User: The target is a bacterial addiction module antidote protein of the HigA family, possibly just one domain of it. I have a nanobody to go with it.

Target: MVTAHALAIDLRVPAPRINDIVRERRSITPDTALRLARYFGTTPQFWLNLQSSFDLRKAEREVGDKVAKEVRPMSRAA

Starting nanobody: EVQLVESGGGVVQPGGSLRLSCVASRIIPNMNLMAWYRQTPGNQRDWLATIFPKDVTIYADSVKGRFTVSRDNAKNTVYLQMNSLRPEDTALYYCRDYEYDYWGQGTLVTVSS

A model of the two together, with the target as the first chain:
């Protein structure tokens, strides 16, 4: 019923925005999160939490080993 | 433990239909944002469709008009109805939960005469 194009129109965002988001080619910005939340009846935080989880997983895949080699855990003296 | 289980794959002739099911674990409270993907050997997973809150659905151009996603929250299940199947639809089909980033193990669909 609702197309990606129609959804983008209703959200007042550029037409390719929704496809790019579901394909993970574009981040969900706070502005887009506010629009999605209003449209779907969710919180804006729901959408931003999705983005944060995605970003963290991507970072772990891409730089996790480098970070593990470069940054030592903090030690505290007793 | 397995969080999402796909089923319903099999062998069908071109032009045939199949309905795939994706059952979510009782531990997953809601299926607010779910998707279907497929993968052929040696390739990345291809996005097919996403179902949003309030059952809004969007589709990739390659499957628009032939595939339909639906959700039954009482059964913790998302469906992919596949009609007018073609040999190029042969793939391993996955469901995905965006909220918790879970994937199923996949169900194989083969379209051949």
């Amino acid at each position: 019923m609702v197309t990606a194009h129609a959804l983008a129109i209703d959200l007042r965002v550029p037409a390719p925005r929704i496809n790019d988001i579901v394909r993970e080619r574009r981040s969900i910005t706070p502005d887009t999160a506010l629009r999605l939340a209003r449209y779907f009846g969710t919180t804006p935080q729901f959408w931003l939490n999705l983005q944060s989880s995605f970003d963290l997983r991507k970072a772990e895949r891409e730089v996790g080993d480098k970070v593990a080699k470069e940054v030592r855990p903090m030690s505290r003296a007793a | 433990e397995v969080q999402l289980v796909e089923s319903g794959g099999g062998v069908v002739q071109p032009g045939g239909s199949l309905r795939l099911s994706c059952v979510a674990s009782r531990i997953i409270p809601n299926m607010n944002l779910m998707a279907w993907y497929r993968q052929t050997p040696g390739n990345q997973r291809d996005w097919l469709a996403t179902i949003f809150p309030k059952d809004v659905t969007i589709y990739a151009d390659s499957v628009k008009g032939r595939f339909t996603v639906s959700r039954d929250n009482a059964k913790n299940t998302v469906y992919l109805q596949m009609n007018s199947l073609r040999p190029e639809d042969t793939a391993l089909y996955y469901c995905r939960d965006y909220e918790y980033d879970y994937w199923g193990q996949g169900t194989l669909v083969t379209v051949s005469s």

What does the site look like?

Reply: It is mostly helical, with some loops. The target offers a hydrophobic surface that includes L7, V22, F40, F46, W47 and L50, along with the charged R23, E24 and R57. Numbering runs sequentially along each chain, with no antibody scheme. All structures and outcomes here are model predictions, untested by experiment. Each step is compared with the baseline, the best design up to that point.

User: What does T50D do in the binder's CDR2?

Reply: It ranks worse. The binder's T50 rests against target V22, and with aspartate there the complex can no longer be modelled reliably. The likely cost is a negative charge pressed against a hydrocarbon side chain, where it gives up water and gains no partner.

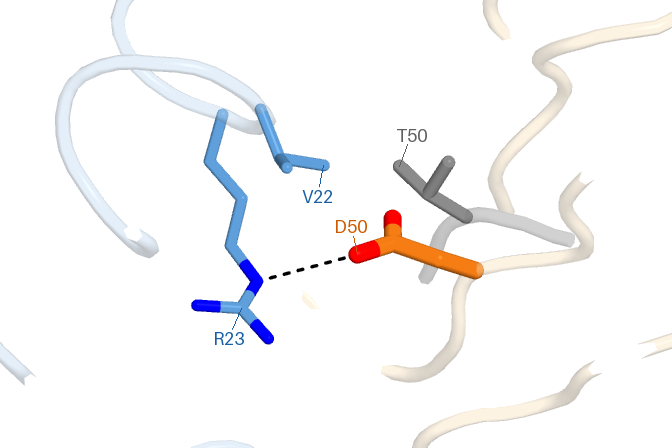
T50D near target V22 and R23, with the old side chain in gray, the new one in orange and target residues in blue. Throughout, dashed lines are the polar contacts of just the one model drawn; the text counts only contacts that most of the models share.

User: And F52L, in the same loop?

Reply: That is predicted to weaken binding. The binder's F52 reaches target L7, V22, F40 and W47, while the leucine variant has no dependable placement. Leucine is hydrophobic too, so I infer that this patch needs the size and flat shape of the ring.

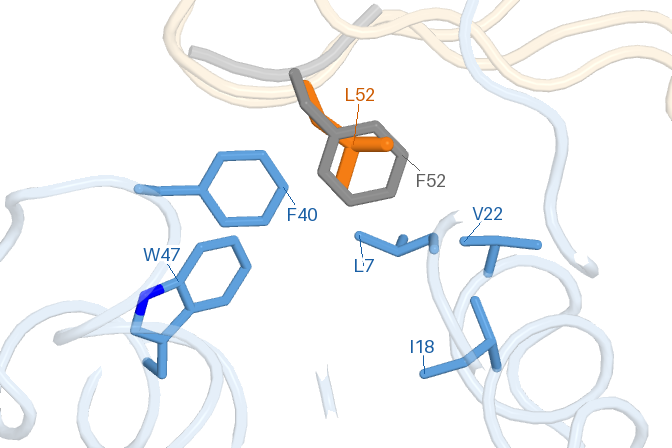
F52L among target L7, I18, V22, F40 and W47.

User: How about P53N/E99V?

Reply: The pair ranks worse. P53 in CDR2 touches target F40, and E99 in CDR3 lies along target F46 and L50. Asparagine may loosen a turn that proline holds, and valine has less reach than glutamate. The variant's position is uncertain, though, and either substitution could be responsible.

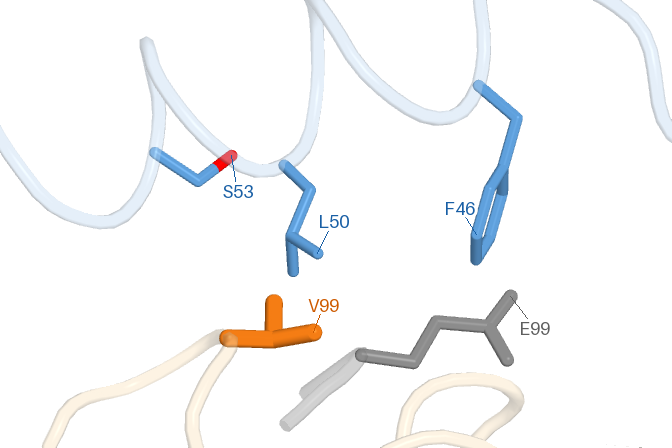
E99V beside target F46, L50 and S53.

User: What happens with K54M/I58Q/Y98V?

Reply: Together they are predicted to be harmful. In the baseline, CDR2's K54 meets target F40 and its I58 meets target A4 and V22, while Y98 in CDR3 hydrogen-bonds to the backbone of V22. Glutamine brings polarity to a nonpolar spot and valine cannot make that side-chain bond, but no trustworthy complex emerges to show what matters.

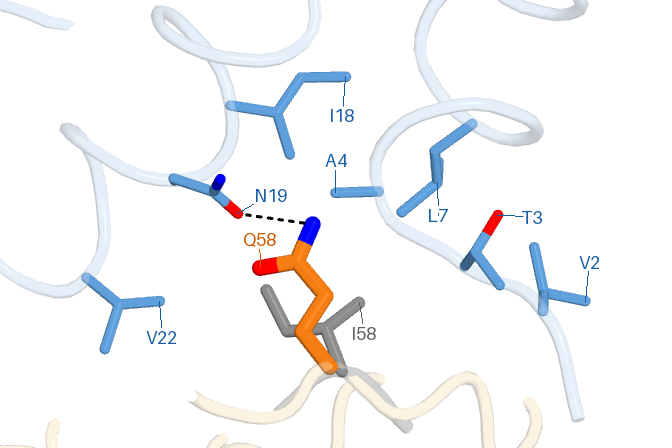
I58Q near target V2, A4, L7 and V22.

User: What about Y98L alone?

Reply: It ranks worse, again with no settled binding arrangement. Leucine removes both the aromatic ring and the hydroxyl that can bond to the backbone of target V22. This shows that binder position 98 matters, without separating the two features.

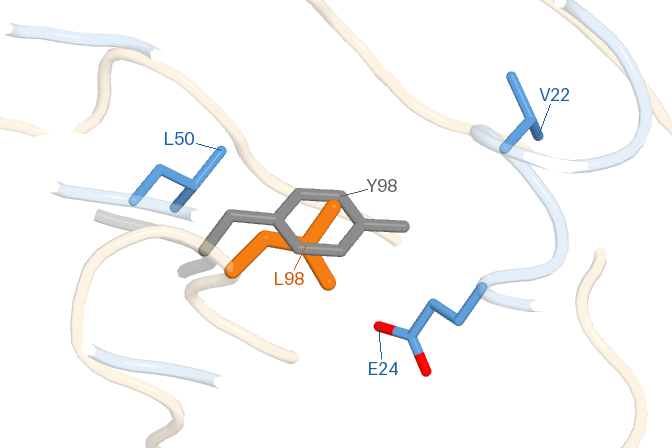
Y98L beside target V22, E24 and L50.

User: How does Y100G/D101K fare in CDR3?

Reply: It ranks better and becomes the baseline. The binder's Y100 has no consistent contact, whereas G100 hydrogen-bonds through its backbone to target R57. D101's salt bridge to R57 disappears, and K101 only grazes target R57 and E60.

Elsewhere, the binder's framework Y37 gains hydrogen bonds to target E24 and the V22 backbone, and binder P53 reaches target W47. Binder I58 loses V22, and E99 loses F46. Glycine's flexibility may let the nanobody settle differently, although neither substitution is isolated.

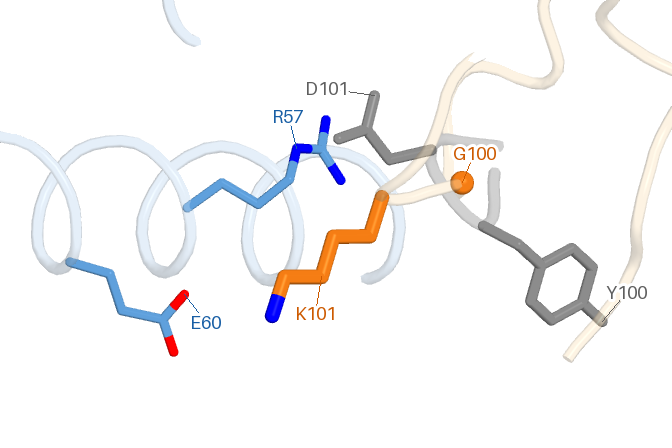
D101K and Y100G near target R57 and E60, with the old binder laid onto the new pose.

User: What does N32R/Y98Q do?

Reply: It is predicted to weaken binding. In CDR1, N32 sits against target F46, which R32 hardly reaches. Binder Q98 keeps the hydrogen bonds to the V22 backbone and R57, and the contact with E24, but loses tyrosine's packing against V22. Binder Y37 also loses its bond to V22. A new salt bridge from binder K101 to target E60 does not rescue the pair, so the lost nonpolar contacts may count for more.

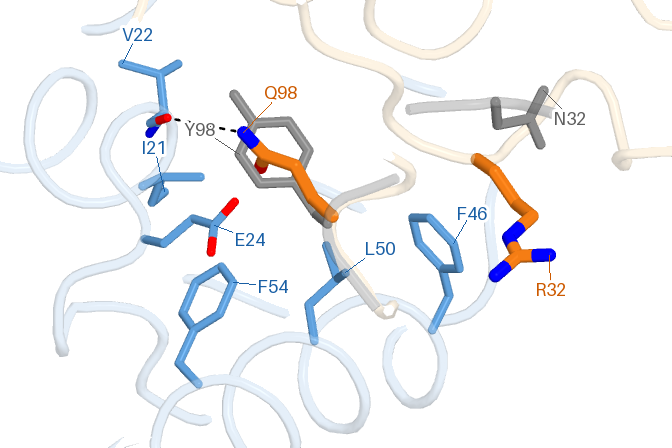
Y98Q and N32R with target V22, E24, F46, L50 and F54.

User: And N32Q/L33F/Y59F?

Reply: This set is predicted to be helpful and is carried forward. In CDR1, F33 meets the same target residues as L33, namely F46, W47 and L50, while Q32 has only a faint contact with F46. In CDR2, F59 keeps tyrosine's contact with target M1.

Binder N30 gains target L50, I58 regains V22, and R96 sits against E24 and no longer near the like-charged R57. Binder F52 loses target W47, and I58 loses L7. A larger ring at 33 plausibly fills its aromatic surroundings better, but the credit belongs to all three substitutions.

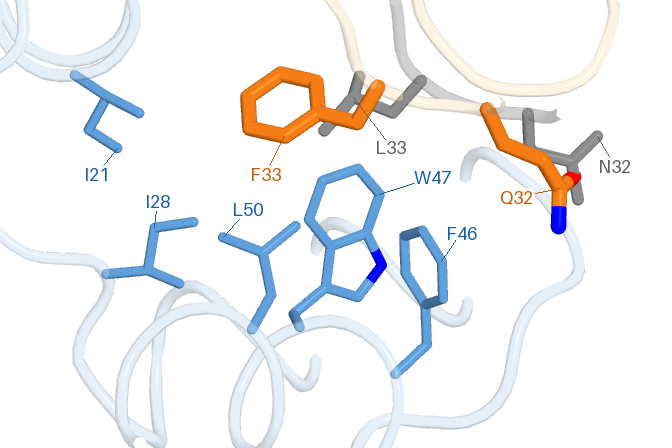
L33F and N32Q near target I21, I28, F46, W47 and L50.

User: What comes of I58L/Y98F/Y102Q?

Reply: It ranks about the same, so the baseline stays. Binder L58 keeps target V2, T3 and A4 but loses V22. F98 gives up V22, hydrogen bond included, and lies against target E24 and I28. Position 102 in CDR3 has no lasting contact either way. Binder E99 gains a salt bridge to target R57, K101 sits near that same positive charge, and Y37 loses its bond to E24.

Set beside Y98L, this suggests that the ring at 98 matters more than the hydroxyl, though the accompanying substitutions could mask a cost.

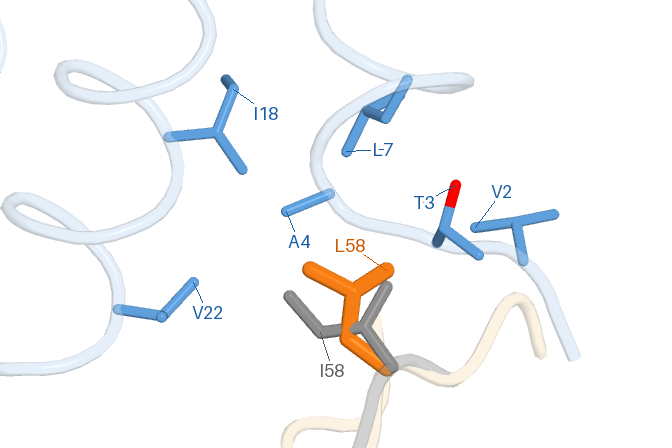
I58L near target V2, T3, A4, L7 and V22.

User: Back at binder position 50, what about T50V?

Reply: It is predicted to be harmless, with no real gain, and is not kept. Valine touches target V22 just as threonine does. Binder F52 regains target W47 and G100 bonds to R57, while I58 loses V22 and R96 loses its packing against E24. Given the aspartate result, a small, branched, uncharged side chain seems to be what counts.

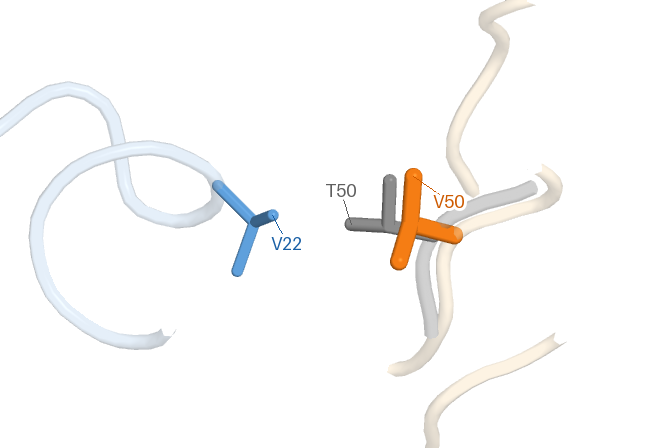
T50V beside target V22.

User: How does P29L/F52I/K101E do?

Reply: It ranks far worse. In the baseline, CDR1's P29 just brushes target F46, binder F52 covers L7, V22 and F40, and binder K101 lies along R57. The variant has no reliable docking position. Glutamate might seem a natural partner for R57, but any benefit is hidden here. Losing the ring at 52 is a reasonable suspect, since F52L also ranks worse.

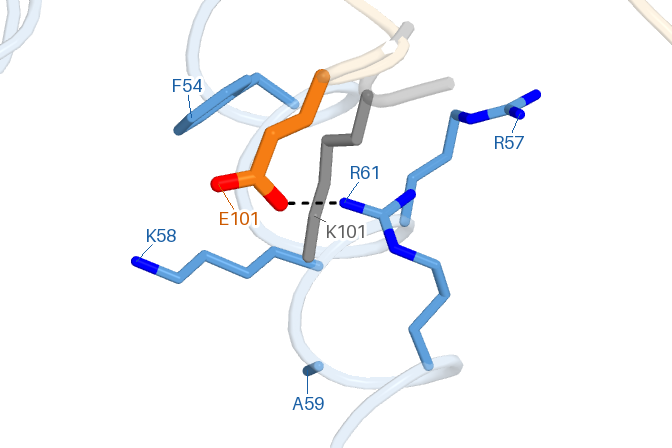
K101E near target F54, R57, K58 and R61.

User: What about R96H in CDR3?

Reply: The substitution is predicted to be harmful. The binder's R96 lies against target E24 and forms a salt bridge with it. Histidine makes only a hydrogen bond there, and a regained bond from binder G100 to target R57 does not compensate. Histidine is shorter and mostly neutral, so E24 appears to prefer a long, positive partner.

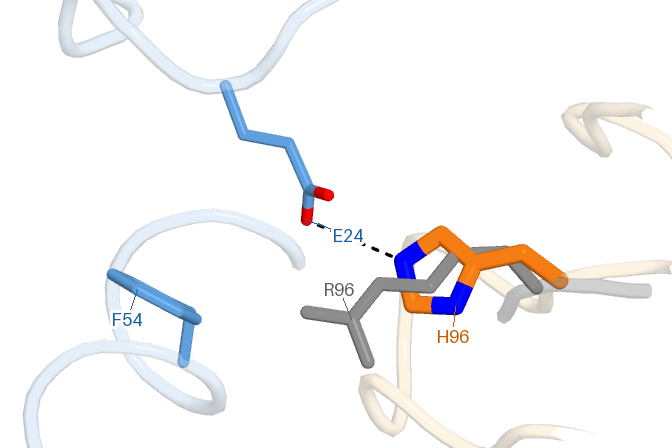
R96H with target E24 and F54.

User: And T50S/I58R?

Reply: That is predicted to weaken binding greatly, leaving no credible model of the complex. Serine removes a methyl group from the binder residue facing target V22. Arginine puts a long, charged side chain where binder I58 fits against target V2, T3, A4 and V22. Both plausibly spoil the same largely nonpolar region, and their shares cannot be separated.

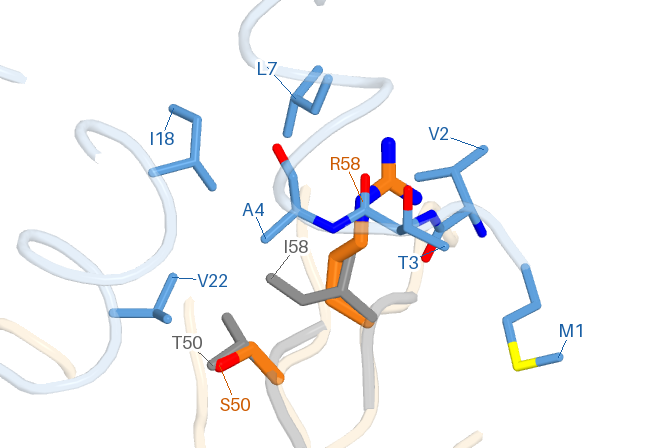
I58R and T50S near target V2, T3, A4 and V22, with the variant laid onto the earlier design's pose.

User: What does Y98G/G100Q/K101F do to CDR3?

Reply: It ranks worse. Binder G98 loses tyrosine's contacts with target V22 and E24, and merely skims L50 and F54. Q100, like the glycine before it, is only loosely near target F54 and R57. F101 extends lysine's R57 contact to target F54, K58 and R61.

Other contacts shift both ways: binder Y102 gains target R61, for example, while F33 loses F46 and I58 loses V22. The broader contact at 101 probably cannot make up for emptying position 98.

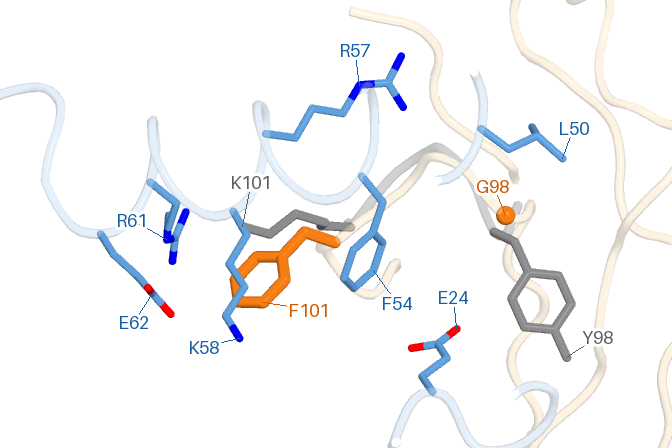
K101F and Y98G with target E24, L50, F54, R57, K58 and R61.

User: How about F52Y/V56A/Y98T?

Reply: The combination ranks far worse, and its placement on the target is unresolved. Tyrosine adds a hydroxyl where binder F52 meets the nonpolar L7, V22 and F40. Alanine shortens CDR2's V56, which touches target F40, and threonine removes the ring facing target V22 and E24. Any of these could hurt, so F52Y cannot be judged on its own.

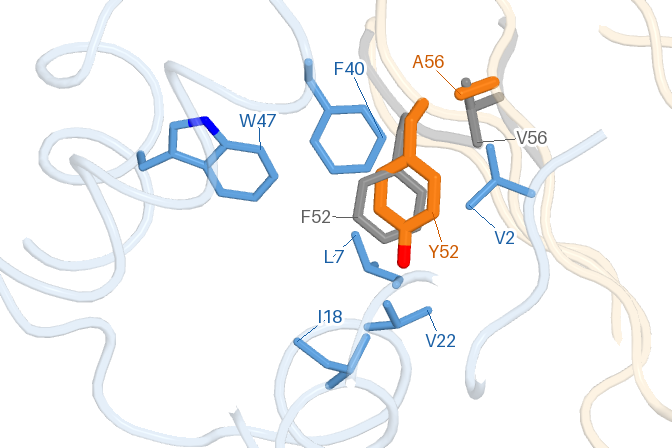
F52Y and V56A among target V2, L7, V22, F40 and W47.

User: What does Y102P do?

Reply: It is predicted to strengthen binding and becomes the baseline. Neither tyrosine nor proline at binder position 102 holds a contact with the target. Binder E99 gains a salt bridge to target R57, K101 sits near that like charge, and Y37 loses its bond to E24. The same shifts accompany I58L/Y98F/Y102Q without a gain, so the contacts do not explain the result. Proline may act indirectly by restraining the end of CDR3.

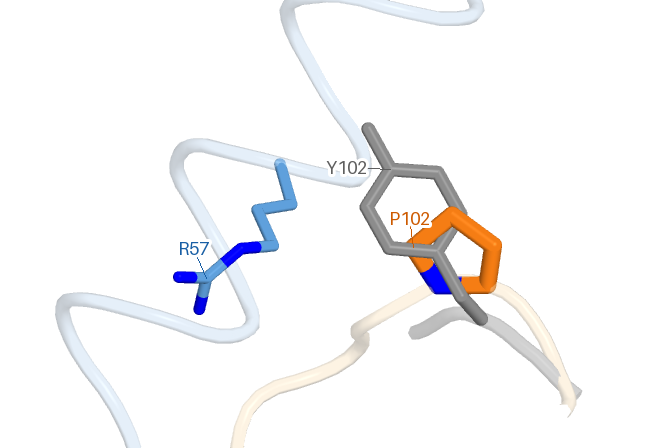
Y102P with target R57.

User: Which design is best overall?

Reply: The one carrying N32Q/L33F/Y59F/Y100G/D101K/Y102P. It ranks far better than the start, and its interface is predicted with confidence.

Final nanobody: EVQLVESGGGVVQPGGSLRLSCVASRIIPNMQFMAWYRQTPGNQRDWLATIFPKDVTIFADSVKGRFTVSRDNAKNTVYLQMNSLRPEDTALYYCRDYEGKPWGQGTLVTVSS

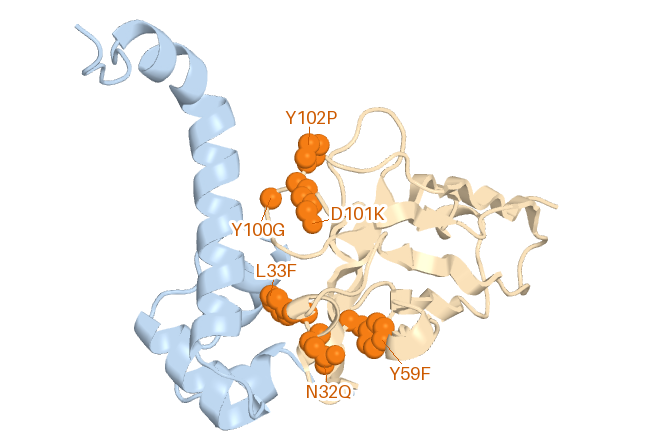
The whole final complex, with the target in pale blue, the binder in pale orange and the side chains that differ from the start as orange spheres.

User: So what does this target want from a binder?

Reply: The predictions favor nonpolar cover around target V22 and F40. On the binder, that means phenylalanine at 52, a small threonine or valine at 50, and isoleucine or perhaps leucine at 58. Beside target E24, they favor arginine at 96 and an aromatic ring at 98. Phenylalanine at 33 appears to suit target F46, W47 and L50, though it is only seen alongside other substitutions.

Near target R57, the favored CDR3 keeps E99 for a salt bridge and has glycine at 100, lysine at 101 and proline at 102, with loop shape a possible reason. The predictions argue against aspartate at 50, leucine at 52 or 98, and histidine at 96. Less directly, they also discourage polar or charged residues at 58 and other nonaromatic residues at 52 and 98.